The nanobody covered a largely helical patch on an XRE family transcriptional regulator from Enterobacteriaceae, where nonpolar side chains lay among polar and charged ones beside a loop. All structures and outcomes here were computed, so every effect on binding should be read as a prediction.

Target sequence: MQLNDFLKAGGPKIRKALEQHLGISKSYLSQLATGRAAISPSRCIVIETFTDGKVSRSDMRPSDWAEIWPDYKPKNNTTVQEETD

Starting nanobody, numbered sequentially along the chain: EVQLVESGGGLVQPGGSLRLSCAASGFEVELFVVSWVRQAPGKGLEWIGRISVFGKLRYNPSLQSLVTISRDNSKNTLYLQMNSLRAEDTATYYCAREDLMYGRSEYWGQGTTVTVSS

In silico complex, binder last:
Amino acid sequence: MQLNDFLKAGGPKIRKALEQHLGISKSYLSQLATGRAAISPSRCIVIETFTDGKVSRSDMRPSDWAEIWPDYKPKNNTTVQEETD
Amino acid sequence: EVQLVESGGGLVQPGGSLRLSCAASGFEVELFVVSWVRQAPGKGLEWIGRISVFGKLRYNPSLQSLVTISRDNSKNTLYLQMNSLRAEDTATYYCAREDLMYGRSEYWGQGTTVTVSS
Repeated sequence: MQLNDFLKAGGPKIRKALEQHLGISKSYLSQLATGRAAISPSRCIVIETFTDGKVSRSDMRPSDWAEIWPDYKPKNNTTVQEETD
Repeated sequence: EVQLVESGGGLVQPGGSLRLSCAASGFEVELFVVSWVRQAPGKGLEWIGRISVFGKLRYNPSLQSLVTISRDNSKNTLYLQMNSLRAEDTATYYCAREDLMYGRSEYWGQGTTVTVSS
């Protein structure tokens, strides 16, 4: 799921906890969640771990996750094998 | 001030059970990844398991059948239930809050000692 959707569903307590885990301001987290600022590769890992995989690194960096993490396999891609669509 | 205080250790007979507590202060235990780690005399640290922010449990596979981690958010406390204790389970048991940015534990309790002896 997308980071912004996760934070909307999680409410202010969850949002504040993620701000603390990332060491960033409320405003900067909002910029990351809305796509106004890029999410660094290290922060992608923290967010993925914090959200228990609900917000994945491939969700946060859809254009280059495979180059950054060549051994990573996304769980929710629409292509399971070459026989999938 | 972030503090973790372990308790519940002591002397127990082989085959016995024991529940350890980790009382947290200065943070809400439900919002952080907290783990149990032990150190037997003269040995290195051995990771036991952890509980995630959303309550997902992960265990050291070699210990999974012997231990259960739980969390009581109303008491801001983490528990380690240990069953069928053996002499090799004699150790100091610590809880620790993990730092997700650096992949290590930054806040540790003082530990509580468990001795398994007949």

## Round 1: position 31

The first substitution was proline in place of Leu31, a CDR1 residue that rested against target Lys13 and Ala17 and made a backbone hydrogen bond to His21. Computed binding went down, and the starting design remained the current lead. No reliable pose emerged, but proline may have distorted the loop while removing leucine's packing.

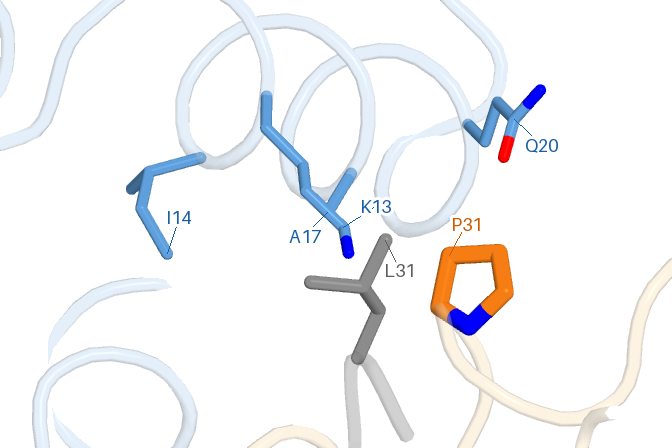
Proline (orange) in place of binder Leu31 (gray), with target Lys13, Ile14, Ala17 and Gln20 in blue. Here and below, any dashes link polar atoms that lie close in one sampled model; the text counts only contacts that most of the models share.

## Round 2: positions 31, 32, 53 and 56

CDR1 received tyrosine in place of Leu31 and leucine in place of Phe32, both contacts of target His21. CDR2 received arginine in place of Val53 and histidine in place of Lys56, which had touched target Phe50 and Asp52 respectively. The set lowered computed binding and was dropped. The pose was uncertain, and no single substitution could be blamed.

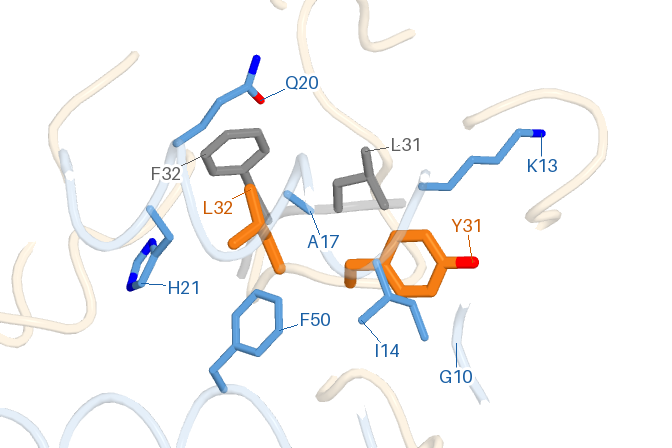
Tyrosine and leucine in place of binder Leu31 and Phe32, near target Lys13, Ala17 and His21.

## Round 3: position 54

Leucine was tried in place of Phe54, whose ring reached from CDR2 to target Phe6, Ile14 and Thr51. Computed binding went up, making this the current lead. Leucine kept target Phe6 and Thr51, left Ile14, and met Asp52 and Lys54. The smaller hydrophobic side chain perhaps sat more easily against the target's loop in this version of CDR2.

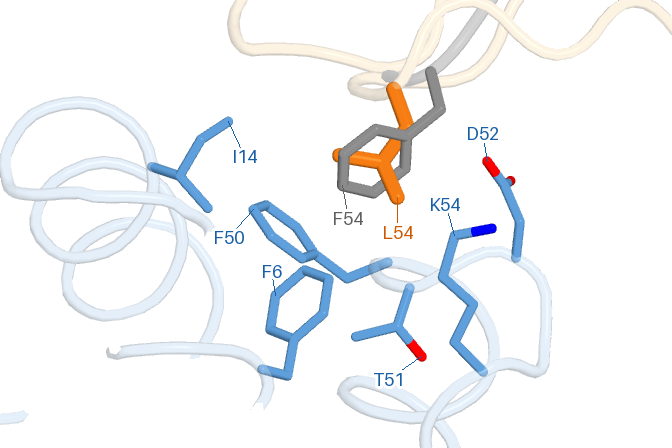
Leucine in place of binder Phe54, among target Phe6, Ile14, Thr51, Asp52 and Lys54.

## Round 4: position 50

This round put leucine in place of Arg50, a CDR2 residue that only grazed target Thr49. Computed binding held about level, and the lead kept arginine. Leucine found no lasting contact, suggesting that this position contributed little.

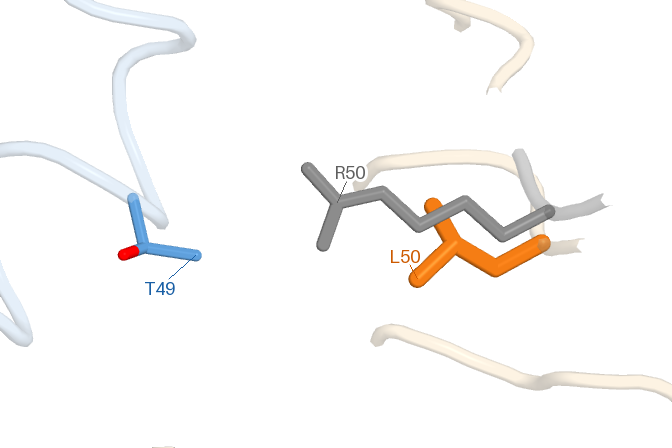
Leucine in place of binder Arg50, beside target Thr49.

## Round 5: positions 30 and 58

Glutamine in place of Glu30 came with tyrosine in place of Arg58. The CDR1 glutamate had formed a salt bridge with target Lys13, while the CDR2 arginine had no stable partner. Together they raised computed binding, and both were carried forward. Gln30 only brushed Lys13, but Tyr58 hydrogen-bonded to target Asp52. That bond may have outweighed the lost salt bridge, though neither substitution was tested alone.

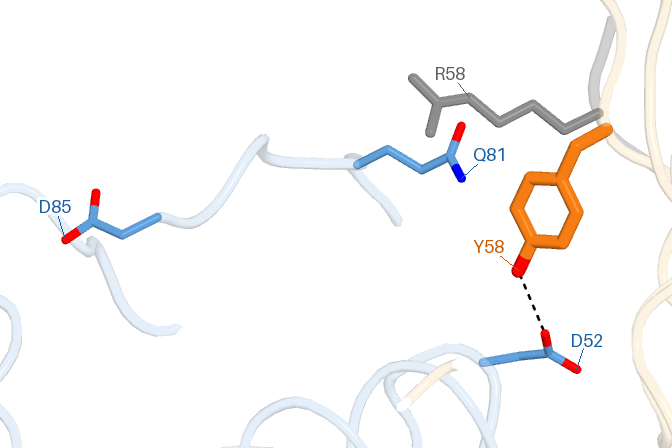
Tyrosine in place of binder Arg58, with target Asp52, Gln81 and Asp85.

## Round 6: position 54

Phenylalanine returned in place of Leu54, which by then lay against target Phe6, Thr51 and Asp52. Computed binding fell, so leucine stayed. The ring touched target Phe6 and Ile14 but missed Thr51 and Asp52, while binder Leu100 gained target Thr49. As in round 3, contact toward the target's loop appeared to matter more than reaching Ile14.

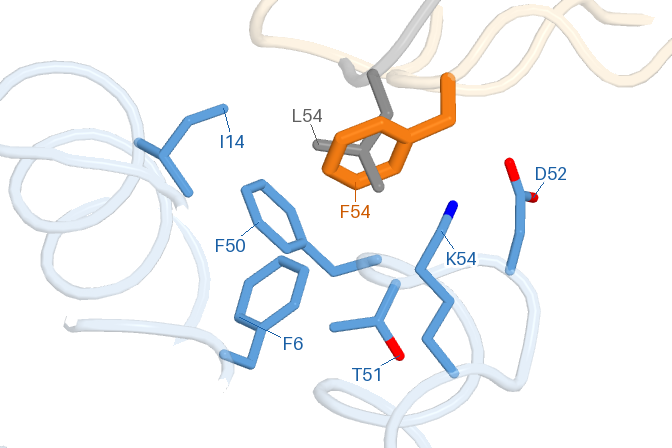
Phenylalanine in place of binder Leu54, among target Phe6, Ile14, Thr51 and Asp52.

## Round 7: positions 32, 54, 58 and 100

This variant carried histidine in place of Phe32, alanine in place of Leu54, arginine in place of Tyr58 and asparagine in place of Leu100. On the target, Phe32 had touched His21, Leu54 the Phe6 patch, Tyr58 the Asp52 site, and CDR3's Leu100 the cluster of His21, Val46 and Phe50. Computed binding went down sharply, leaving the lead unchanged. No trustworthy pose was found, but losing nonpolar surface from all three loops was a plausible cause.

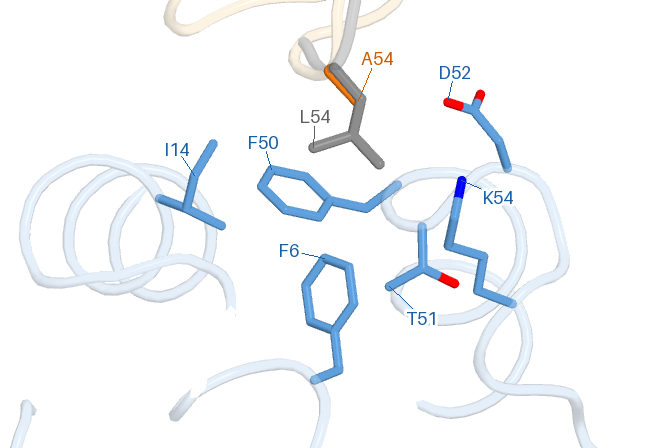
Alanine in place of binder Leu54, overlaid on the earlier design's pose near target Phe6, Thr51 and Asp52.

## Round 8: position 28

Tyrosine went in place of Glu28, a CDR1 residue in only light contact with target Lys13 in the current lead. A steep drop in computed binding followed, and glutamate was retained. The variant could not be placed reliably, and so faint a contact hardly explained the loss. With binder position 30 already neutral, Glu28 may have supplied the remaining attraction to that lysine.

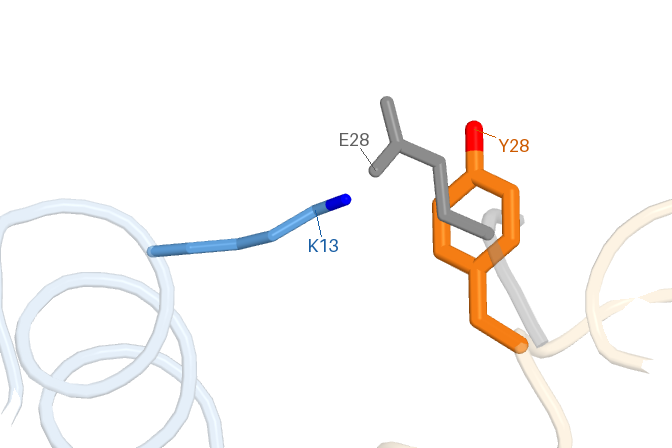
Tyrosine in place of binder Glu28, beside target Lys13.

## Round 9: positions 53 and 56

CDR2 took lysine in place of Val53, which leaned on target Phe50, and asparagine in place of Lys56, which lay along target Asp52. Computed binding went far down, and neither was kept. The pose was unresolved. A charge beside the aromatic ring, or the loss of one near the aspartate, could have been responsible.

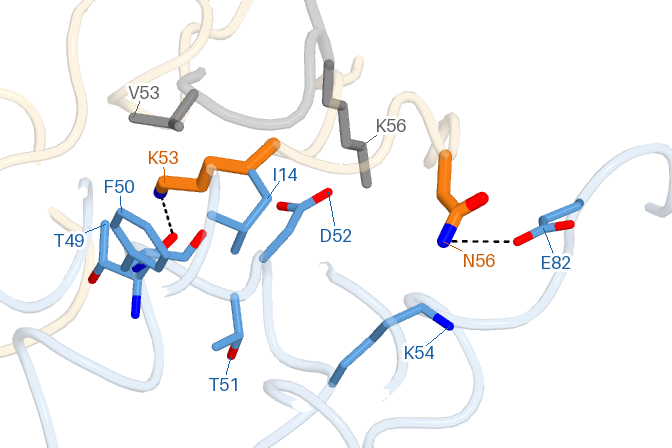
Lysine and asparagine in place of binder Val53 and Lys56, near target Phe50 and Asp52.

## Round 10: position 32

The substitution was tyrosine in place of Phe32, whose ring met target His21. Computed binding was essentially unchanged, so phenylalanine stayed. Tyrosine preserved the packing and added a hydrogen bond to target Gln20, which perhaps only repaid the cost of displacing water.

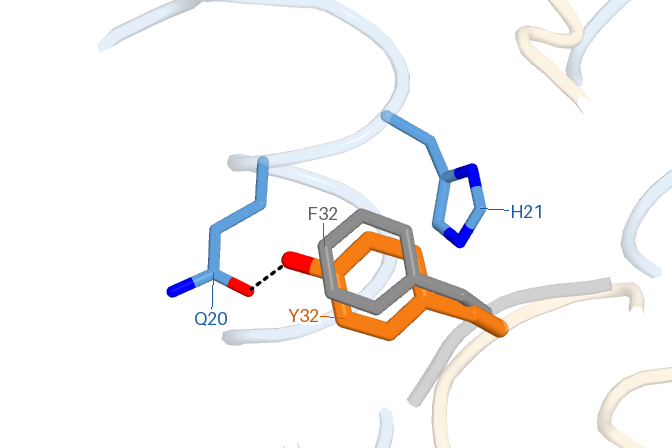
Tyrosine in place of binder Phe32, with target Gln20 and His21.

## Round 11: position 52

Glycine was put in place of Ser52, a CDR2 residue hydrogen-bonded to target Asp52. This sent computed binding down heavily, and the lead stood. Glycine scarcely reached the aspartate, and binder Tyr58 lost its bond to it too. Serine seemed to have organized both interactions in this loop.

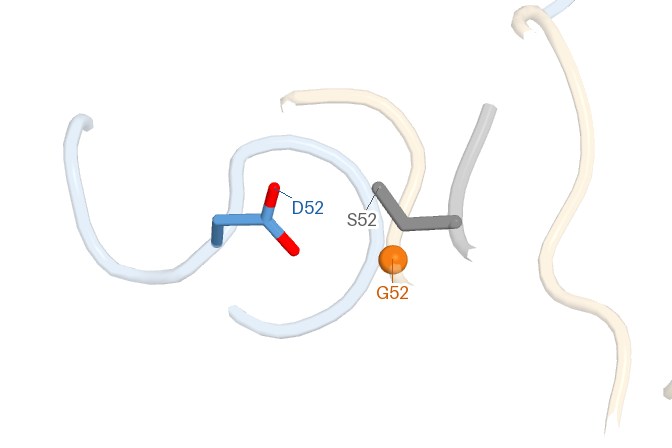
Glycine in place of binder Ser52, beside target Asp52.

## Round 12: positions 52, 54, 58 and 106

This round combined glycine in place of Ser52, phenylalanine in place of Leu54, glutamate in place of Tyr58 and aspartate in place of Glu106. Ser52 and Tyr58 had bonded to target Asp52, Leu54 had touched target Phe6, Thr51 and Asp52, and CDR3's Glu106 had no regular contact. Computed binding went up, and all four entered the current lead.

Target Asp52 now made hydrogen bonds with the backbone of binder Val53, Phe54, Gly55 and Lys56. Phe54 spanned target Phe6, Ile14, Thr51, Asp52 and Lys54. Binder Gly52 made only glancing contact, and Glu58 and Asp106 none that persisted. Glycine and phenylalanine had each hurt alone, so the gain apparently depended on context, possibly a reshaped CDR2 that cradled the aspartate while seating the ring.

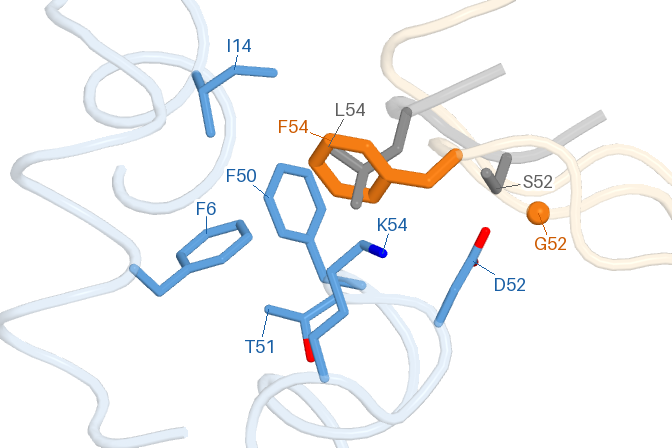
Phenylalanine and glycine in place of binder Leu54 and Ser52, with target Phe6, Ile14, Thr51, Asp52 and Lys54.

## Round 13: positions 54 and 55

Glycine in place of Phe54 was paired with tyrosine in place of Gly55. Both old residues had bonded to target Asp52 through their backbones, and the ring had covered the target's Phe6 patch. Computed binding dropped a long way, and the pair was discarded. No dependable pose resulted, but removing the ring probably emptied that patch, and tyrosine may have strained the turn.

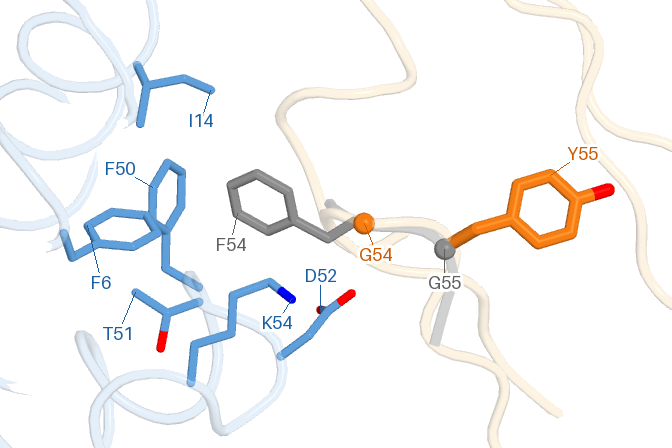
Glycine and tyrosine in place of binder Phe54 and Gly55, overlaid on the earlier design's pose near target Phe6, Ile14 and Asp52.

## Round 14: position 98

CDR3 received leucine in place of Glu98, which had no consistent contact with the target. Computed binding rose, and leucine joined the lead. It made no stable contact either, so the interface did not explain the gain. An effect on CDR3's shape or on overall charge was possible.

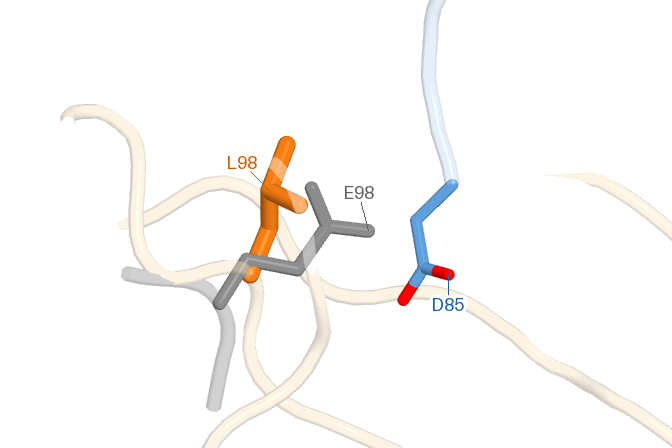
Leucine in place of binder Glu98, with target Asp85.

## Round 15: positions 56 and 100

Alanine in place of Lys56 accompanied phenylalanine in place of Leu100. The lysine had engaged target Asp52, and the leucine had nestled among target His21, Val46, Thr49 and Phe50. With these, computed binding went down, and the lead was kept. Both new residues held the same partners, but binder Met101 lost target Val46. The larger ring may have displaced its neighbor, or the lysine's charge may have been missed.

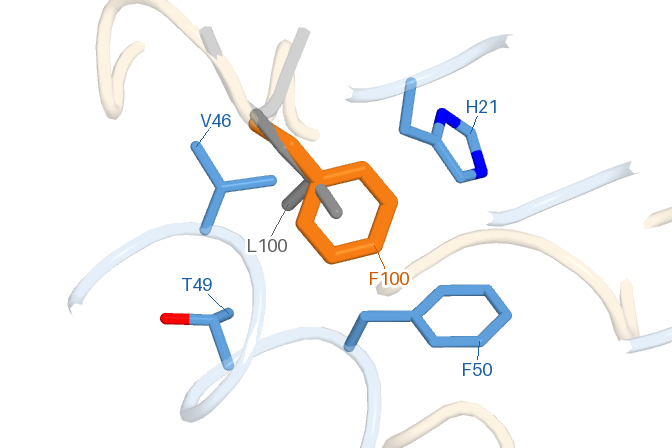
Phenylalanine in place of binder Leu100, among target His21, Val46, Thr49 and Phe50.

## Round 16: position 29

Isoleucine was tried in place of Val29, a CDR1 residue without a sustained target contact. Computed binding stayed about where it was, and valine remained. Isoleucine likewise stayed off the target, consistent with a conservative change outside the interface.

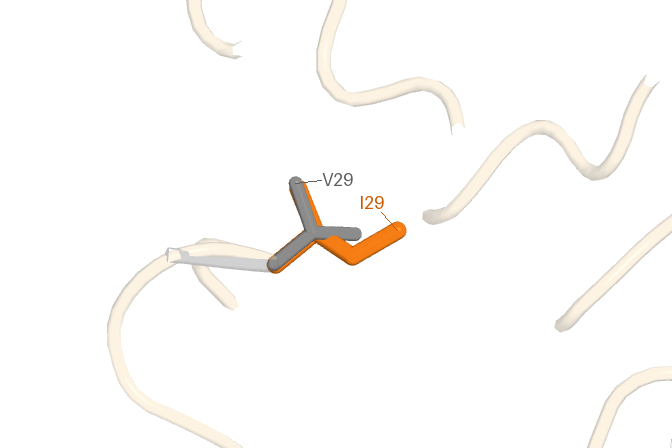
Isoleucine in place of binder Val29, with no target residue close enough to draw.

## The best design

The lead from round 14 was best overall, with computed binding far above the start. It differed by Gln30, Gly52, Glu58, Leu98 and Asp106, and its interface was predicted with confidence.

Final sequence: EVQLVESGGGLVQPGGSLRLSCAASGFEVQLFVVSWVRQAPGKGLEWIGRIGVFGKLEYNPSLQSLVTISRDNSKNTLYLQMNSLRAEDTATYYCARLDLMYGRSDYWGQGTTVTVSS

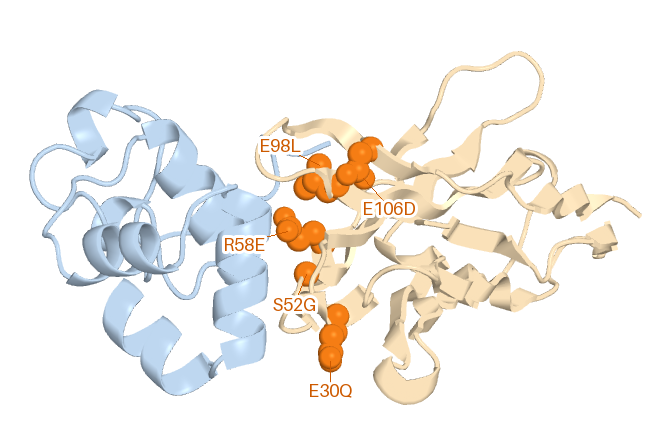
The final complex, with the target pale blue, the binder pale orange and side chains that differ from the start as orange spheres.

## What the target wanted

The predictions favored a CDR2 turn whose backbone, from positions 53 to 56, held target Asp52. Binder position 54 needed a substantial hydrophobic side chain against target Phe6: leucine did better in the serine-containing loop, while phenylalanine served in the round 12 combination. Nonpolar binder Val53, Leu100 and Met101 together covered target Phe50, Val46 and Leu22. In CDR1, the favored pattern was acidic Glu28 salt-bridged to target Lys13, Leu31 against target Ala17, and an aromatic ring at 32 on target His21.

The models disfavored proline at binder position 31 and tyrosine at 28. Less certainly, because they came in groups, they also disfavored positive charge at 53, tiny residues at 54, bulk at 55, and replacing Lys56 or Leu100. CDR2 substitutions were best judged together, since those that lowered computed binding alone could belong to a combination that raised it.